Client: The target is the Gp46 protein from Caudoviricetes: MAKLTKPKTTGLLHRDTVLATLLDNLLSKRRVTFEGVVPSEDTKIEIEVPTAWDLDSSWASLVSLSTPTLCTAWITKVSDTRLEVHVFHTAQVEIDIDVDVYILGKHIVSA

The starting design is an 83-residue minibinder: SNYNIRLIRRILRELLEMHRMMRQGRMIDIRRVQRLIRMIDEVLENGSDRELDLFEESLEVALENVYSDDTERTMREIDRILN

How does it sit on the target?

Consultant: Every structure and binding outcome here is computed, and none has been checked by experiment. Three binder helices cover a largely hydrophobic surface. Helix 1 sets Leu15 and His19 against the target's Leu26, while helix 2 lays Ile30, Val33 and Ile37 across the target's Leu27, Trp59 and Tyr102. Helix 3 follows a leucine-rich target helix, where the binder's Asp53 forms a salt bridge with the target's Arg15.

Client: With that as the template, what does E56M do? Glu56 in helix 3 rests against the target's Val18.

Consultant: The mutant is predicted to bind more weakly, so the template stays. No reliable bound arrangement emerges, which leaves no contacts to explain why methionine fares poorly beside a hydrophobic residue.

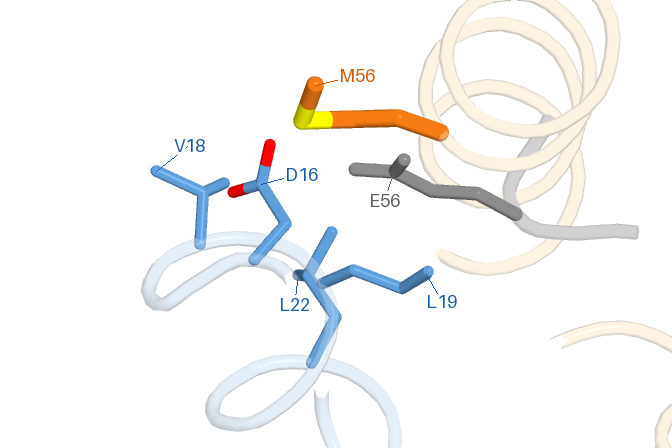
E56M near the target's Asp16, Val18, Leu19 and Leu22, with the old side chain gray, the new one orange and target residues blue. Here and below, any dashes link polar atoms that lie close in one sampled model; the description keeps to bonds found in a majority of the models.

Client: And V33K? Val33 in helix 2 touches the target's Leu27, Trp59 and Tyr102.

Consultant: Weaker binding is predicted, and the binder cannot be placed with confidence. Lysine would probably have to bury its charge among nonpolar and aromatic groups, with nothing to compensate for the water it sheds. Valine stays.

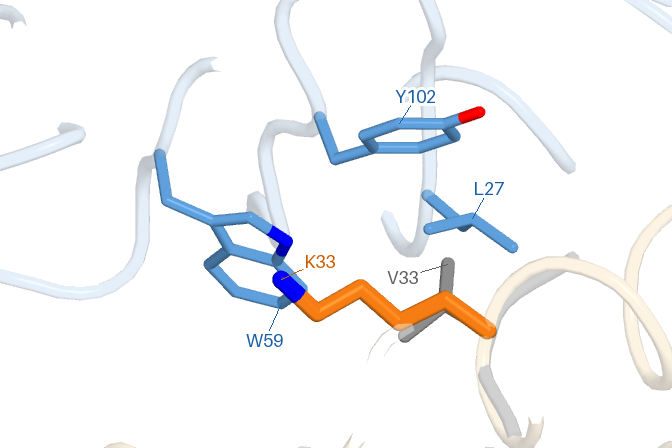
V33K laid onto the template's pose, beside the target's Leu27, Trp59 and Tyr102.

Client: What about L15K/E45F? Leu15 in helix 1 meets the target's Leu26 and Leu27, while Glu45 in helix 2 has no lasting target contact.

Consultant: This pair is predicted to bind more weakly and is set aside. Its placement is uncertain. A charge against two leucines is a plausible cause, though the effect of Phe45 cannot be separated out.

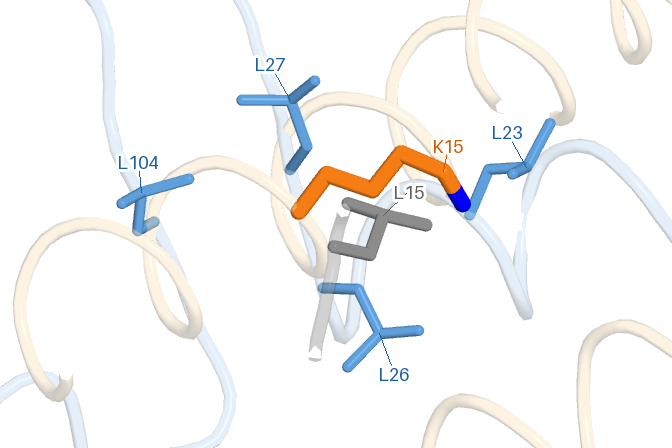
L15K superimposed on the template's pose, with the target's Leu23, Leu26, Leu27 and Leu104.

Client: How does M22R/L36T fare? Met22 in helix 1 lies against the target's Ser57 and Leu104, and Leu36 in helix 2 against its Leu27.

Consultant: It is predicted to bind far more tightly and becomes the template. Arg22 keeps both of methionine's contacts and adds a salt bridge to the target's Asp54, while Thr36 still touches Leu27. Elsewhere, the target's Leu19 gains the binder's Leu52 and Glu56 as partners and loses Leu44. Arginine plausibly suits its site because its long stem can cover a leucine while its charged tip reaches an acidic loop residue. Still, the replacements come together, so neither earns the credit alone.

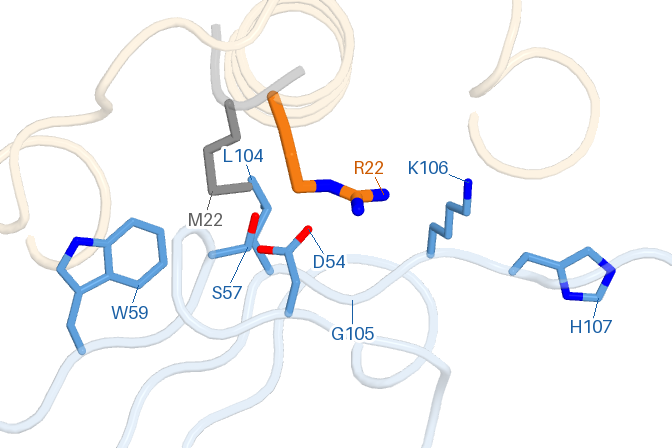
M22R among the target's Asp54, Ser57, Leu104 and Gly105.

Client: What happens with L44V? In this template, Leu44 in helix 2 only grazes the target's Leu19 and Leu23.

Consultant: Predicted binding is about the same, and the template is unchanged. Val44 brushes the target's Leu4 and Leu19, and the binder's Leu52 and Glu56 lose some contacts. A side chain so loosely engaged can apparently be shortened at little cost.

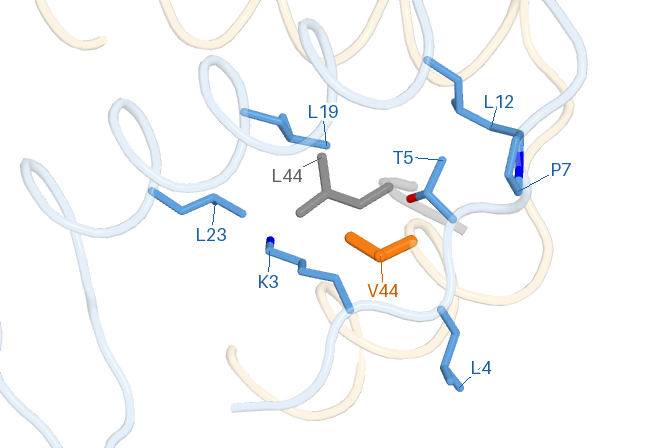
L44V with the target's Leu4, Leu12, Leu19 and Leu23.

Client: And L44V/D49W? Besides that lightly engaged leucine, it replaces Asp49 in helix 3, which has a salt bridge to the target's Arg15.

Consultant: The mutant is expected to bind about as tightly as the template and is not carried forward. Val44 skims the target's Leu19, and Trp49 lies against Arg15. An aromatic ring can pair favorably with arginine, which may offset the lost salt bridge.

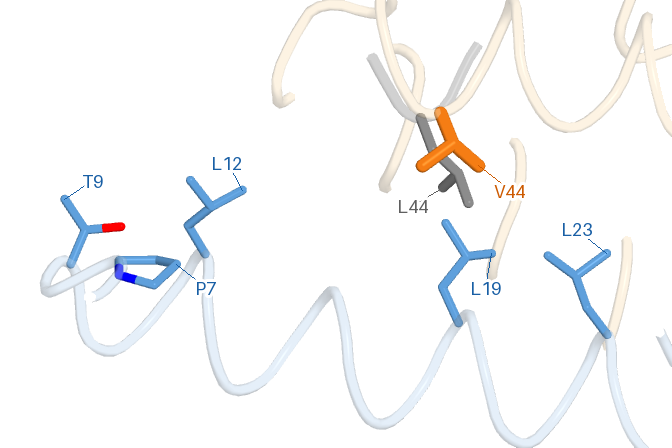
L44V in the double mutant, near the target's Pro7, Leu12, Leu19 and Leu23.

Client: What does L15S do on its own, given that Leu15 touches the target's Leu26 and Leu27?

Consultant: It is predicted to bind far more weakly, with no dependable pose, so leucine stays. Small, polar serine probably leaves the two target leucines uncovered. Along with the earlier lysine mutant, this suggests the site needs hydrophobic bulk.

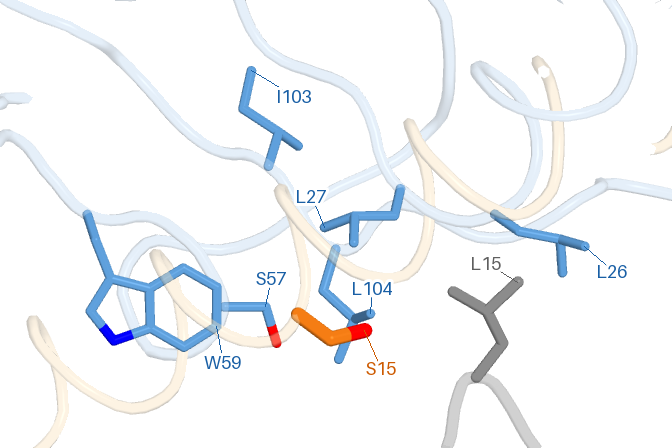
L15S laid onto the template's pose, near the target's Leu26, Leu27, Trp59 and Leu104.

Client: How about Q34N? Gln34 in helix 2 hydrogen-bonds to the target's Ser61 and leans on its Tyr102.

Consultant: Much weaker binding is predicted, and no convincing complex emerges. Asparagine retains the amide but is one methylene shorter, so it may fail to reach those partners. That is only an inference, but it illustrates how similar chemistry need not mean a similar fit. Glutamine is kept.

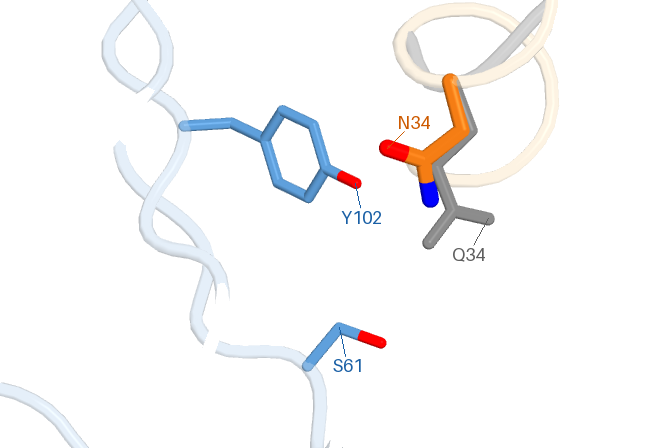
Q34N superimposed on the template's pose, beside the target's Ser61 and Tyr102.

Client: Leu59 in helix 3 sits against the target's Leu22 and Leu23. What comes of L59K?

Consultant: That mutant is predicted to bind far more weakly and is dropped. Its position on the target is unresolved. Lysine has the length to reach, but it likely brings a charge into the oily seam between two helices.

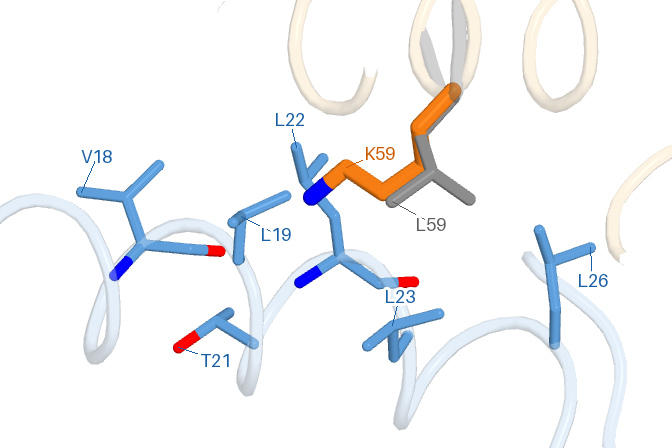
L59K laid onto the template's pose, with the target's Leu19, Leu22, Leu23 and Leu26.

Client: One turn along, Leu63 touches the target's Asn25, Leu26 and His107. What about L63H?

Consultant: The prediction is for far weaker binding, without a trustworthy pose. A flat, polar imidazole may be a poor substitute for a branched hydrocarbon against the target's Leu26. The template keeps Leu63.

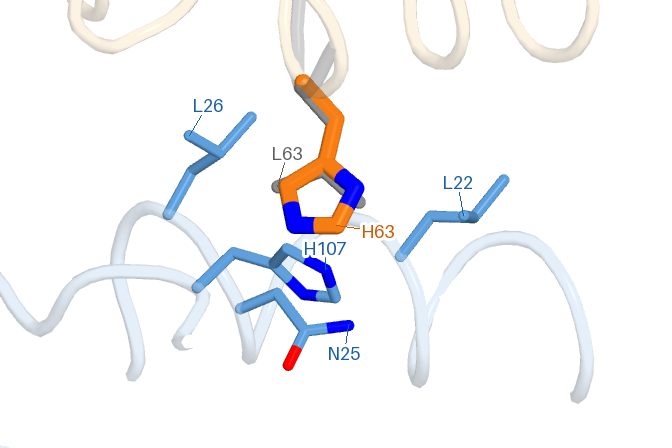
L63H superimposed on the template's pose, among the target's Leu22, Asn25, Leu26 and His107.

Client: And I30Q/D41I, both in helix 2? Ile30 contacts the target's Trp59 and Tyr102, whereas Asp41 has no consistent partner on the target.

Consultant: The pair is predicted to bind much more weakly and is not kept. The binder takes a different pose, with Gln30 just brushing the target's Ser58 and Ile41 its Leu27. Losing a hydrophobic partner for the two aromatic rings could be responsible, but the new isoleucine may also contribute.

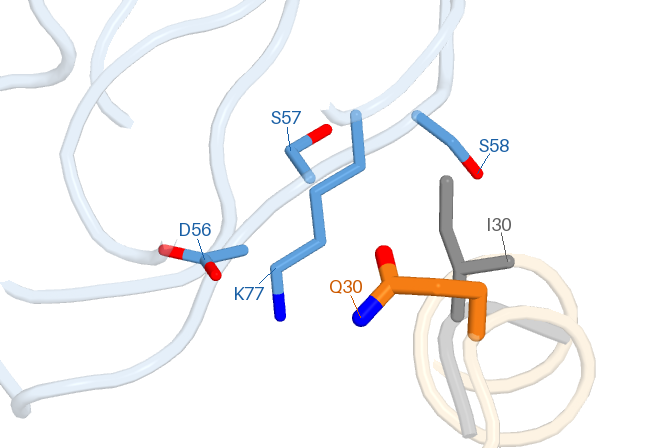
I30Q with the template laid onto the mutant's pose, near the target's Asp56, Ser57, Ser58 and Lys77.

Client: What of R22D/D49Q? Arg22 pairs with the target's Asp54 and touches its Ser57 and Leu104, while Asp49 pairs with the target's Arg15.

Consultant: Binding is predicted to be far weaker, and the binder finds no reliable placement, so the template stands. Neither new residue can make the original salt bridge, and Asp22 would face another negative charge. Since the Trp49 mutant tolerates losing its bridge, position 22 is the likelier cause, though this pair does not isolate it.

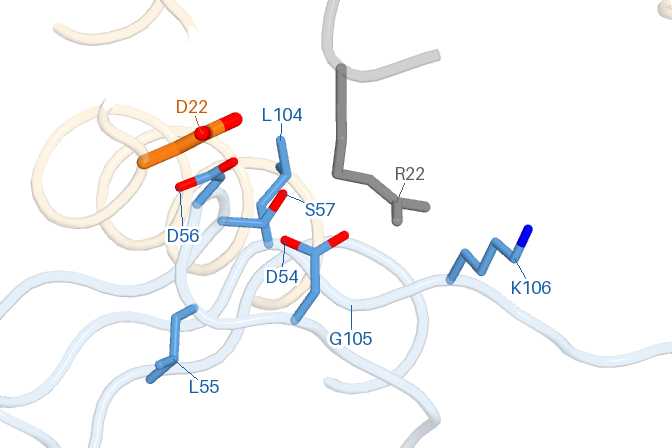
R22D laid onto the template's pose, near the target's Asp54, Asp56, Ser57 and Leu104.

Client: How does H19N/L52F compare? His19 in helix 1 hydrogen-bonds to the backbone of the target's Leu26 and Gly105 and nestles against Leu26 and Leu104. Leu52 in helix 3 touches the target's Arg15 and Leu19.

Consultant: It is predicted to bind more weakly, and neither replacement is kept. Asn19 makes only glancing contact with histidine's partners, while Phe52 meets the target's Lys6, Leu12 and Leu19. The binder's Leu63 also loses its contact with the target's His107, and Tyr67 its hydrogen bond there. The missing histidine bonds are a reasonable suspect, with phenylalanine's role unresolved.

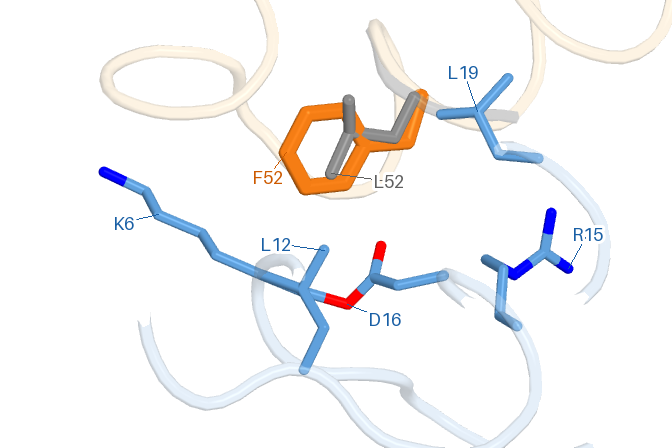
L52F beside the target's Lys6, Leu12, Arg15 and Leu19.

Client: What does E56L do? In the current template, Glu56 touches the target's Val18 and Leu19.

Consultant: This mutant is predicted to bind more tightly and becomes the template. Leu56 retains both contacts and adds the target's Arg15. The binder's Leu44 settles against the target's Leu19 and Leu23, and the backbone of Asp49 hydrogen-bonds to Arg15, although binder residues 52, 60 and 63 each lose a contact. Leucine's branched shape may fit this patch well. Hydrophobicity alone seems insufficient, because methionine here weakens predicted binding, albeit in the starting design.

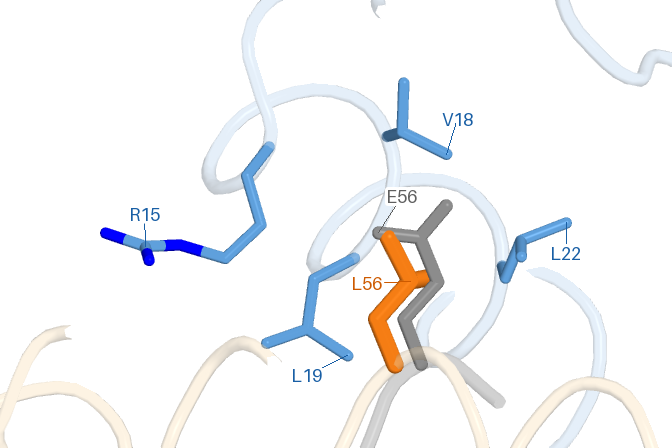
E56L with the target's Arg15, Val18, Leu19 and Leu22.

Client: And I28P? Ile28, in the loop between helices 1 and 2, rests on the target's Trp59 and hydrogen-bonds to it through its own backbone.

Consultant: Weaker binding is predicted, so isoleucine stays. Pro28 keeps both interactions, and the binder's Met27 gains contacts with the target's Ser57 and Trp59. Arg22 trades a contact with the target's Lys106 for a hydrogen bond to Ser57. These contacts do not explain the decline, though proline might restrict the loop unfavorably.

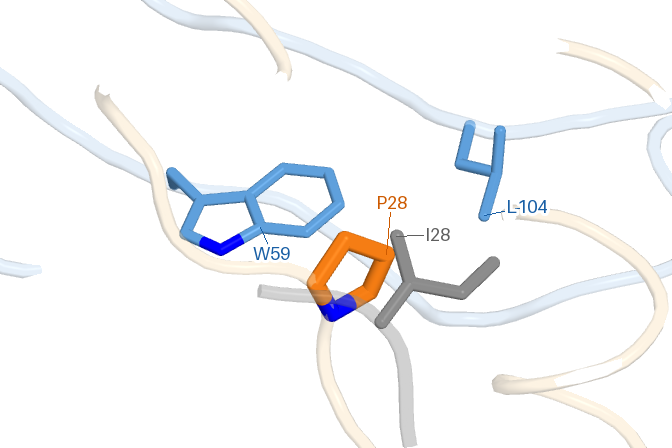
I28P beside the target's Trp59 and Leu104.

Client: What about H19I? His19 still bonds to the backbone of the target's Leu26 and Gly105 and lies against Leu26 and Leu104.

Consultant: The mutant is predicted to bind far more weakly, and histidine is retained. Ile19 scarcely reaches Leu26, and its side chain cannot form hydrogen bonds. Arg22 gains a salt bridge to the target's Asp54 and a hydrogen bond to its Ser57, evidently without making up the loss. Taken with the asparagine mutant, this suggests the site needs both histidine's reach and its polar ring.

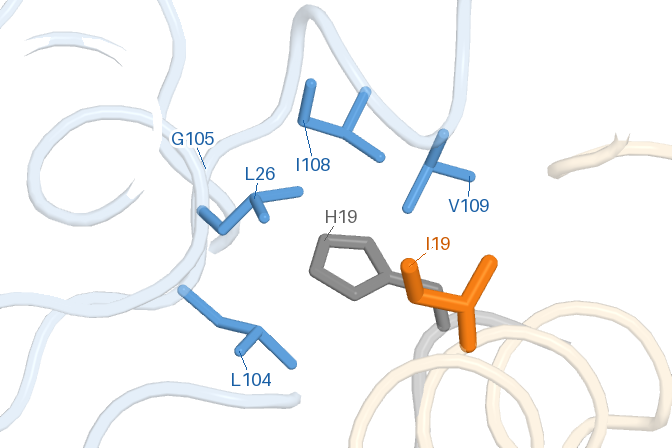
H19I near the target's Leu26, Leu104, Gly105 and Ile108.

Client: Which design comes out best overall?

Consultant: The one carrying M22R/L36T/E56L, which is predicted to bind far more tightly than the starting design and has a confidently modelled interface. Its sequence is: SNYNIRLIRRILRELLEMHRMRRQGRMIDIRRVQRTIRMIDEVLENGSDRELDLFLESLEVALENVYSDDTERTMREIDRILN

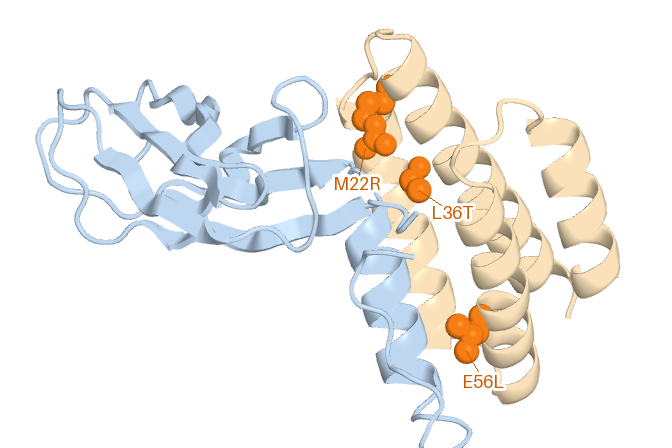
The whole complex, with the target pale blue, the binder pale orange and the M22R/L36T/E56L side chains as orange spheres.

Client: So what does this target want from a binder?

Consultant: The predictions favor a continuous hydrophobic face. The binder's Leu15 covers the target's Leu26 and Leu27, while Ile28, Ile30, Val33 and Ile37 cover the region around its Trp59 and Tyr102. The binder's Leu56, Leu59 and Leu63 follow the target helix from Val18 to Leu26.

They also favor particular polar residues on the binder: histidine at 19 for the target's backbone, glutamine at 34 beside its Tyr102, and arginine at 22 together with threonine at 36. In the best design, Arg22 touches the target's Ser57, Leu104 and Lys106 and bonds to the backbone of Gly105, so its value may extend beyond the Asp54 salt bridge, which appears in only some models. The binder's Asp49 and Asp53 pair with the target's Arg15, although valine at 44 is tolerated with or without tryptophan at 49.

The predictions disfavor charged or polar side chains at 15, 33, 59 and 63, as well as isoleucine at 19, proline at 28, asparagine at 34 and methionine at 56. On the less certain evidence of paired replacements, they also argue against asparagine at 19, an acid at 22 and glutamine at 30.